Engineering a Nanobody Against a MarR Family Regulator

A helical surface that mixes small and greasy side chains with acids and bases poses a double problem. A binder must cover the nonpolar patches, and it must also compensate any charged group that it strips of water. The target here, a MarR family transcriptional regulator from Actinomycetes, presents such a surface, with alanines and leucines lying among glutamates and arginines.

Target sequence: MNGDAPTSLAVRLRQAEAAIRGRLLPVLVEHGLSMEHWRIVAVVDDHPGIGMSSVAAAAVVPAATLTRHMDKLVELGLVVRHVDPADRRRVVVALSPRGRDLAALLRAEERLAAHPAALEVTGADTHLQVTG

Starting nanobody: QVQLVESGGGLVQAGGSLRLSCAASGAYSSLGVMTWFRQAPGKEREFVAAVNTRSGSTTYLPSVKGRFTISRDNAKNTVYLQMSSLKPEDTAVYYCGGLGYRSSIFSKSYDYWGQGTQVTVSS

Residues are numbered sequentially along each chain, not by an antibody convention. None of these nanobodies has been made or assayed, and both the structures and the effects on binding are predictions. Each mutant is built from, and compared with, the best design so far, called the parent.

1. The first mutant changes Val33 to His in CDR1 and Ser55 to Asp in CDR2. Val33 rests against target Ala108, Arg111 and Leu112, and Ser55 hydrogen-bonds to target Glu109. Set against the parent, the mutant shows inferior predicted binding and is dropped. It cannot be placed reliably on the target. Histidine may be too bulky for the valine's place, and aspartate may repel Glu109, but the two effects cannot be separated.

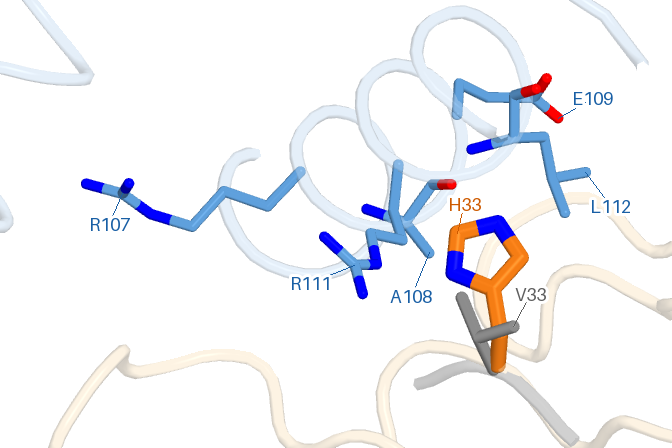
Val33 to His, laid onto the parent's pose, with the old side chain gray, the new one orange, and target residues including Ala108, Arg111 and Leu112 blue. In every panel, a dashed line is a polar contact in that particular model; the discussion ignores those that don't recur across predictions.

2. Ser55 to Arg, made alone, replaces the same hydrogen-bond partner of target Glu109. The modelled complex is tighter, and this mutant becomes the parent. Arg55 forms salt bridges with target Glu30 and Glu109 and lies along target Val27 and Leu105. The nanobody shifts, drawing its Phe47 off target Ala117 and its Arg54 away from target Ala104. Arginine probably suits the position because its long stem covers nonpolar surface while its charged tip reaches the acids.

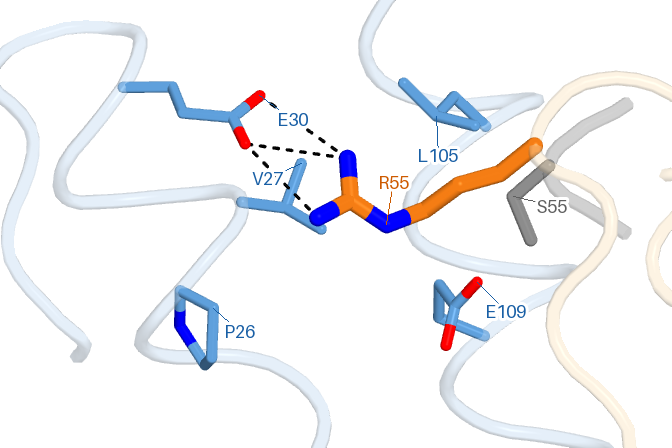
Ser55 to Arg, with target Val27, Glu30, Leu105 and Glu109.

3. Arg54 to Leu in CDR2 is combined with Tyr101 to Pro and Ser104 to Gly in CDR3. Arg54 only grazes target Asp101, Ala104 and Leu105. Tyr101 contacts target Ala104 and bonds through its backbone to target Arg111, while Ser104 has no lasting partner. Together the replacements are a predicted improvement and are kept. Leu54 settles against Ala104 and Leu105, Pro101 retains the Ala104 contact, and Gly104 brushes Arg111, although binder Arg55 lets go of target Glu109. Matching leucine to a nonpolar patch is a plausible source of the gain, but no replacement is tested alone.

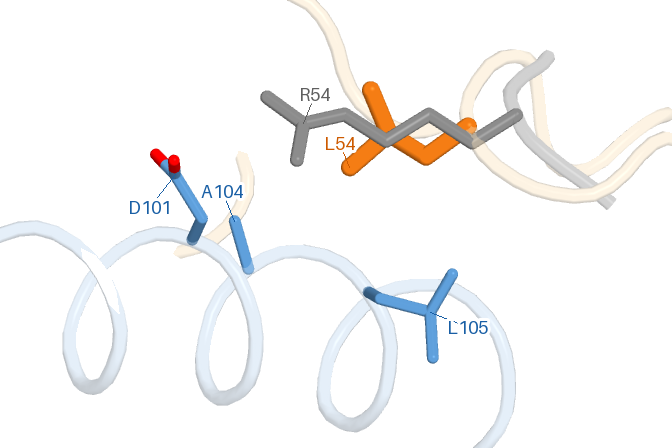
Arg54 to Leu, with target Asp101, Ala104 and Leu105.

4. Thr58 to Val accompanies Arg102 to Lys. The backbone of Thr58 hydrogen-bonds to target Arg23, and Arg102 forms a salt bridge with target Asp45. The pair yields a binder computed to be about equivalent to the parent, which stays. Val58 preserves the backbone bond, and Lys102 keeps the salt bridge while also bonding to the backbone of Asp45. Little changes, presumably because one interaction needs only main-chain atoms and the other accepts either cation.

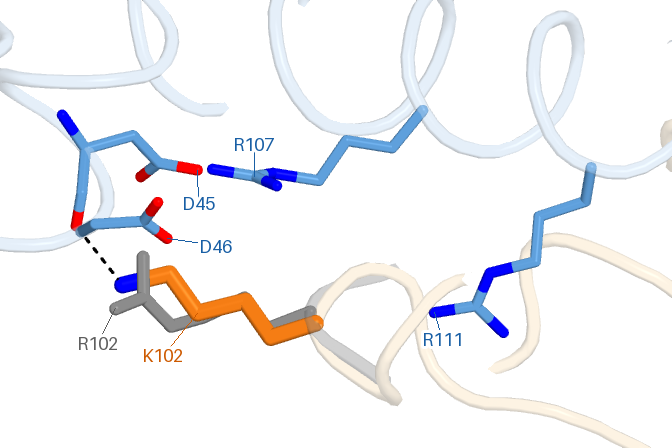
Arg102 to Lys, with target Asp45, Asp46, Arg107 and Arg111.

5. In CDR3, Leu99 to Arg and Pro101 to Met replace residues that lean on target Arg111 and Ala104, respectively. With these replacements the complex is expected to be less stable, and the parent is retained. Both contacts persist in a shifted pose, but Arg99 now puts a positive charge beside that of Arg111. Repulsion is a likely cost, and losing proline's restraint on the loop may be another.

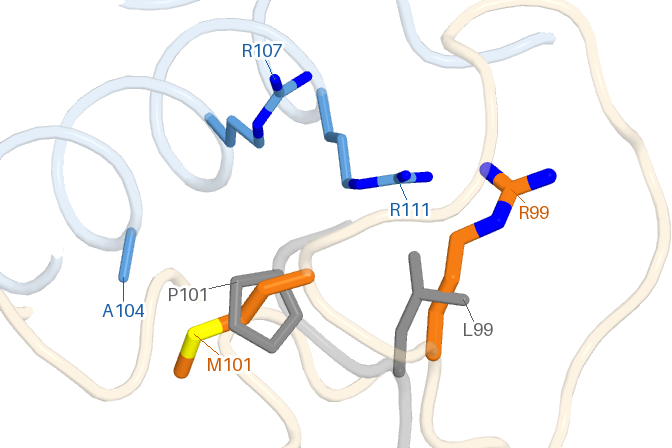
Pro101 to Met and Leu99 to Arg, with target Ala104, Arg107 and Arg111.

6. Met34 to Val in CDR1 and Gly100 to Ser in CDR3 alter residues with no persistent target contact. Compared with the parent, the mutant has superior predicted binding and is carried forward. Neither new residue engages the target, but the pose changes. Binder Arg102 gains a hydrogen bond to the backbone of target Arg100, and the backbone of binder Gly104 gains one to target Arg111. The effect appears indirect, perhaps through the shape of the loops.

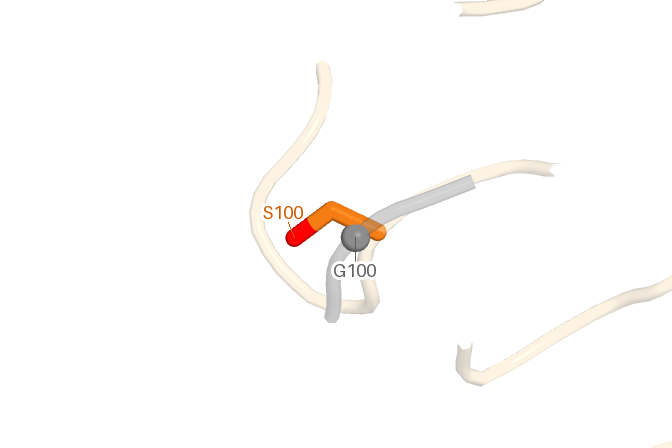
Gly100 to Ser, with no target residue near enough to be drawn.

7. Asn52 to Leu in CDR2 is paired with Arg102 to Phe. Asn52 hydrogen-bonds to target Glu109 and the backbone of target Leu105, and nestles against target Ala108 and Leu112. Arg102 holds target Asp45 and the Arg100 backbone, despite nearby positive charges. The mutant is predicted to bind far less tightly and is discarded. No dependable bound arrangement emerges. Neither hydrocarbon side chain can reproduce the polar bonds of its predecessor, which probably accounts for the loss.

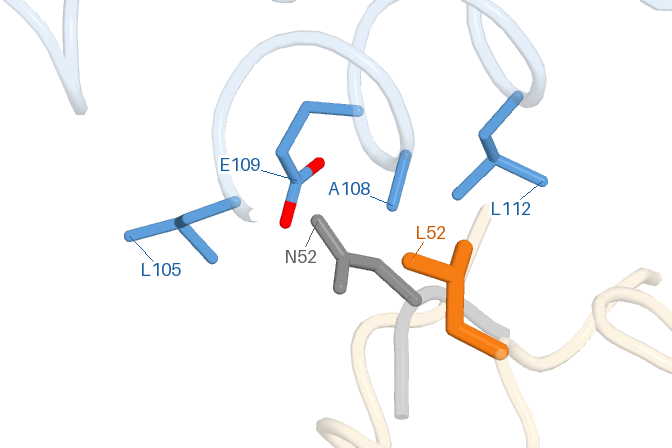
Asn52 to Leu, with target Leu105, Ala108, Glu109 and Leu112.

8. Thr58 to Ser removes a methyl group from the residue whose backbone bonds to target Arg23. Introduced into this binder, it is an essentially neutral change for predicted binding, and the parent stands. Ser58 makes the same bond, suggesting that the methyl group contributes little.

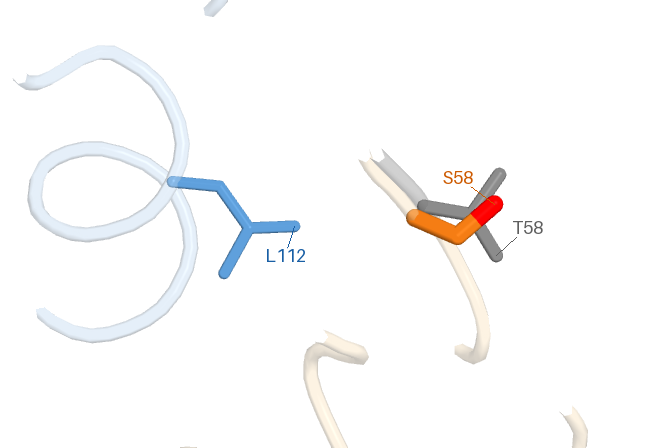
Thr58 to Ser, with target Leu112.

9. Gly32 to Ala in CDR1 comes with Arg55 to Ser. Gly32 skims target Ala108, while Arg55 covers target Val27 and Leu105 and pairs with target Glu30. These replacements yield a much looser binder in the model and are not kept. Ala32 still only skims Ala108. Ser55 touches Leu105 and bonds to target Glu109 but reaches neither Val27 nor Glu30, and in the altered pose binder Arg102 loses target Asp45 and Arg100. This agrees with the benefit of Arg55 in mutant 2, although Ala32 may share the blame.

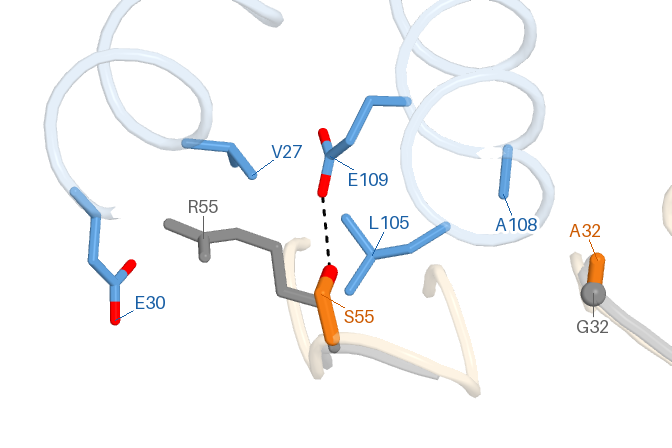
Arg55 to Ser and Gly32 to Ala, with target Val27, Glu30, Leu105, Ala108 and Glu109.

10. Arg102 to Leu and Ser107 to Arg both fall in CDR3. Arg102 bonds to target Asp45 and the Arg100 backbone, and Ser107 lightly touches target Arg111. Should the binder acquire both, the complex is predicted to be less stable, so the parent remains. The nanobody moves and its Ile105 meets target Ala114, but Leu102 merely grazes Arg111 and the new arginine finds no regular partner. Losing the salt bridge is a likely cause, since lysine preserves it in mutant 4 without evident penalty.

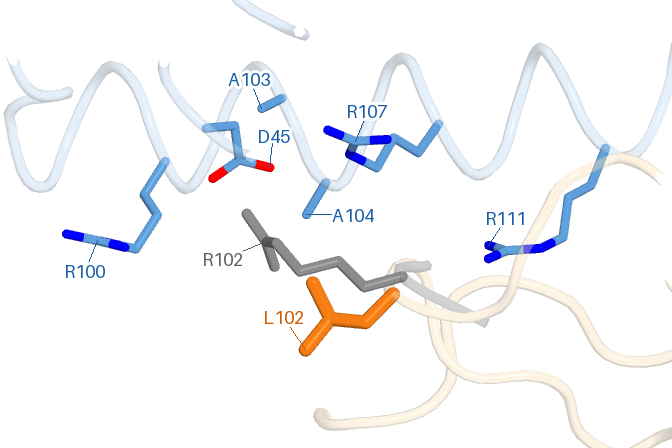
Arg102 to Leu, with target Asp45, Arg100, Arg107 and Arg111.

11. Leu54 to Lys and Thr59 to Ser change CDR2, where Leu54 covers target Ala104 and Leu105 and Thr59 sits against target Leu112. Set beside the parent, the mutant is far inferior in computed binding and is rejected. Ser59 keeps its contact, but Lys54 scarcely reaches Leu105. As the pose shifts, binder Val33 and Asn52 both leave Leu112, and Asn52 loses its bond to the Leu105 backbone. A charge over the nonpolar patch may unsettle the neighboring contacts, though the smaller serine could contribute.

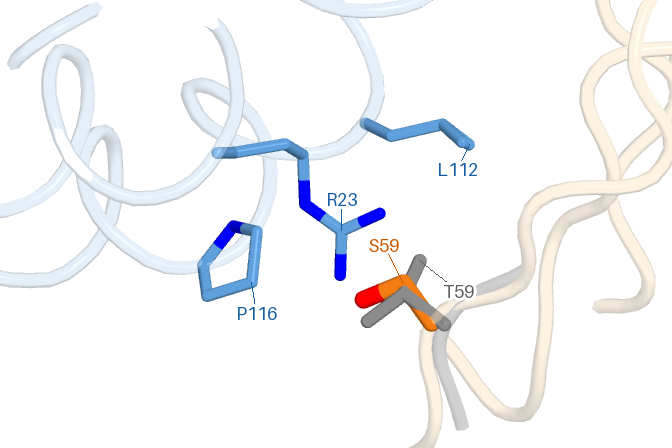
Thr59 to Ser, with target Arg23, Leu112 and Pro116.

12. Ser57 to Arg in CDR2 joins Ser103 to Trp and Phe106 to Lys in CDR3. Ser57 hydrogen-bonds to target Glu109, the Ser103 backbone bonds to target Arg111, and Phe106 brushes target Gln129. The modelled complex is much weaker, and the parent is unchanged. With no trustworthy pose, the cause is uncertain. Large side chains in place of the serines may crowd the interface, even though arginine complements Glu109 in charge.

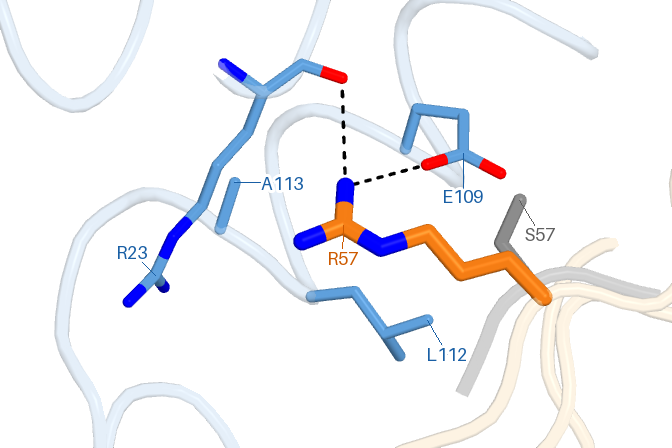
Ser57 to Arg, with target Arg23, Glu109, Leu112 and Ala113.

13. Thr53 to Val and Thr58 to Gln lie in CDR2. Thr53 has no sustained target contact, and Thr58 makes the backbone bond to target Arg23. The pair is an improvement for predicted binding, and the mutant becomes the parent. Val53 remains out of contact and Gln58 keeps the same bond, while a change of pose brings binder Phe106 against target Thr122. The local contacts do not explain the gain, which may arise from this repositioning.

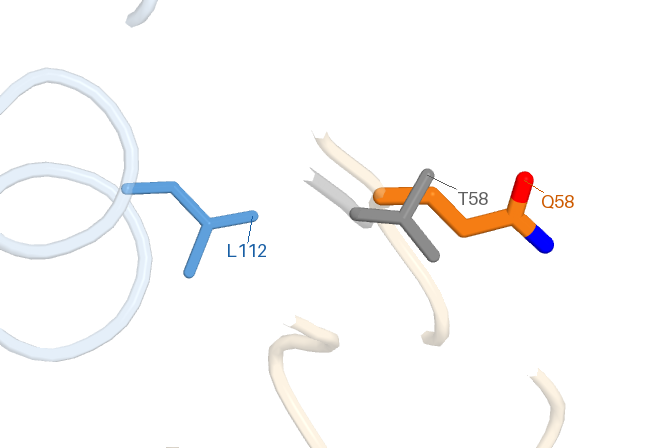
Thr58 to Gln, with target Leu112.

14. Gly32 to Thr, Asn52 to Ser and Leu54 to Arg are made together. Gly32 lies at the edge of target Ala108, Asn52 bonds to target Leu105 and Glu109, and Leu54 covers target Ala104 and Leu105. The combination yields a far looser predicted binder and is set aside. Thr32 and Ser52 make only glancing contacts, and Arg54 keeps Leu105 but loses Ala104. The pose shifts, adding some contacts elsewhere but breaking those of binder Arg102 with target Arg100, Ser103 with target Arg111, and Phe106 with target Thr122. Serine seems too short to stand in for asparagine, although any of the replacements could contribute.

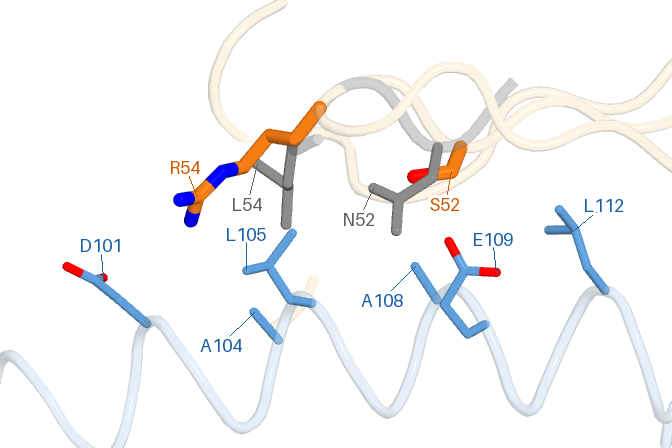
Asn52 to Ser and Leu54 to Arg, with target Ala104, Leu105, Ala108, Glu109 and Leu112.

15. Leu54 to Ile and Pro101 to Met replace residues that both contact target Ala104, with Leu54 also covering target Leu105. With this pair the complex is expected to be far less stable, and the parent is kept. The new residues have the same partners, and binder Ile105 even gains target Glu110 and Ala114, so the contacts do not account for the loss. Isoleucine's branching may fit poorly, or methionine, also present in mutant 5, may leave CDR3 too flexible.

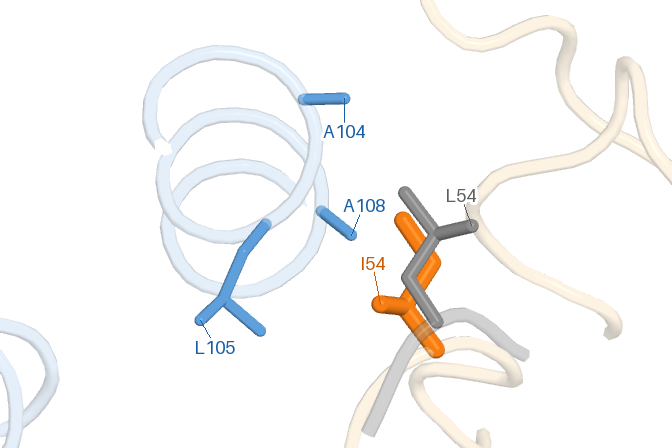
Leu54 to Ile, with target Ala104, Leu105 and Ala108.

The best design overall is mutant 13, which has a well-defined modelled interface and is predicted to bind far better than the starting nanobody. It carries Met34 to Val, Thr53 to Val, Arg54 to Leu, Ser55 to Arg, Thr58 to Gln, Gly100 to Ser, Tyr101 to Pro and Ser104 to Gly.

Final sequence: QVQLVESGGGLVQAGGSLRLSCAASGAYSSLGVVTWFRQAPGKEREFVAAVNVLRGSQTYLPSVKGRFTISRDNAKNTVYLQMSSLKPEDTAVYYCGGLSPRSGIFSKSYDYWGQGTQVTVSS

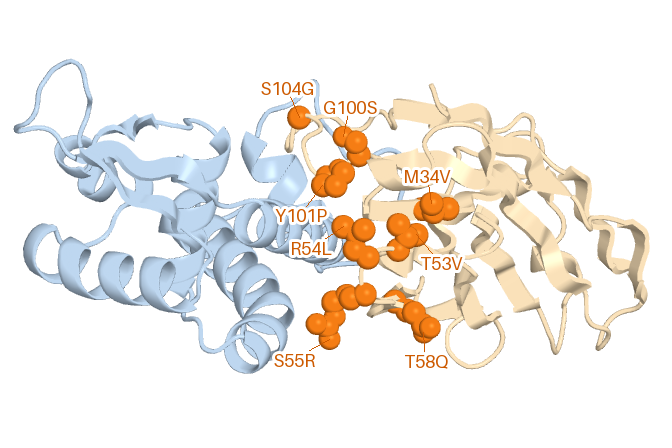
The whole final complex, with the target pale blue, the binder pale orange, and side chains that differ from the start as orange spheres.

The predictions favor a binder that covers target Ala104, Leu105, Ala108 and Leu112 while satisfying the charges around them. CDR2 carries much of this interface, with compact hydrogen-bonding side chains at Asn52 and Ser57 for target Glu109, leucine at 54 for the nonpolar patch, and arginine at 55 to reach target Val27 and Glu30. Only the Arg55 gain is isolated by a single replacement. Binder Val33, Thr59, Leu99, Pro101 and Phe106 supply further packing, and position 102 favors a cation, arginine or lysine, for target Asp45. The binder's backbone engages target Arg111 from positions 103 and 104, and target Arg23 from position 58, which tolerates several side chains.

With the caution that these changes occur only in combinations, the predictions disfavor a charge at binder position 54, a short or acidic residue at 55, nonpolar residues at 52 or 102, arginine at 99, methionine at 101, and added bulk at 32, 33, 57 or 103.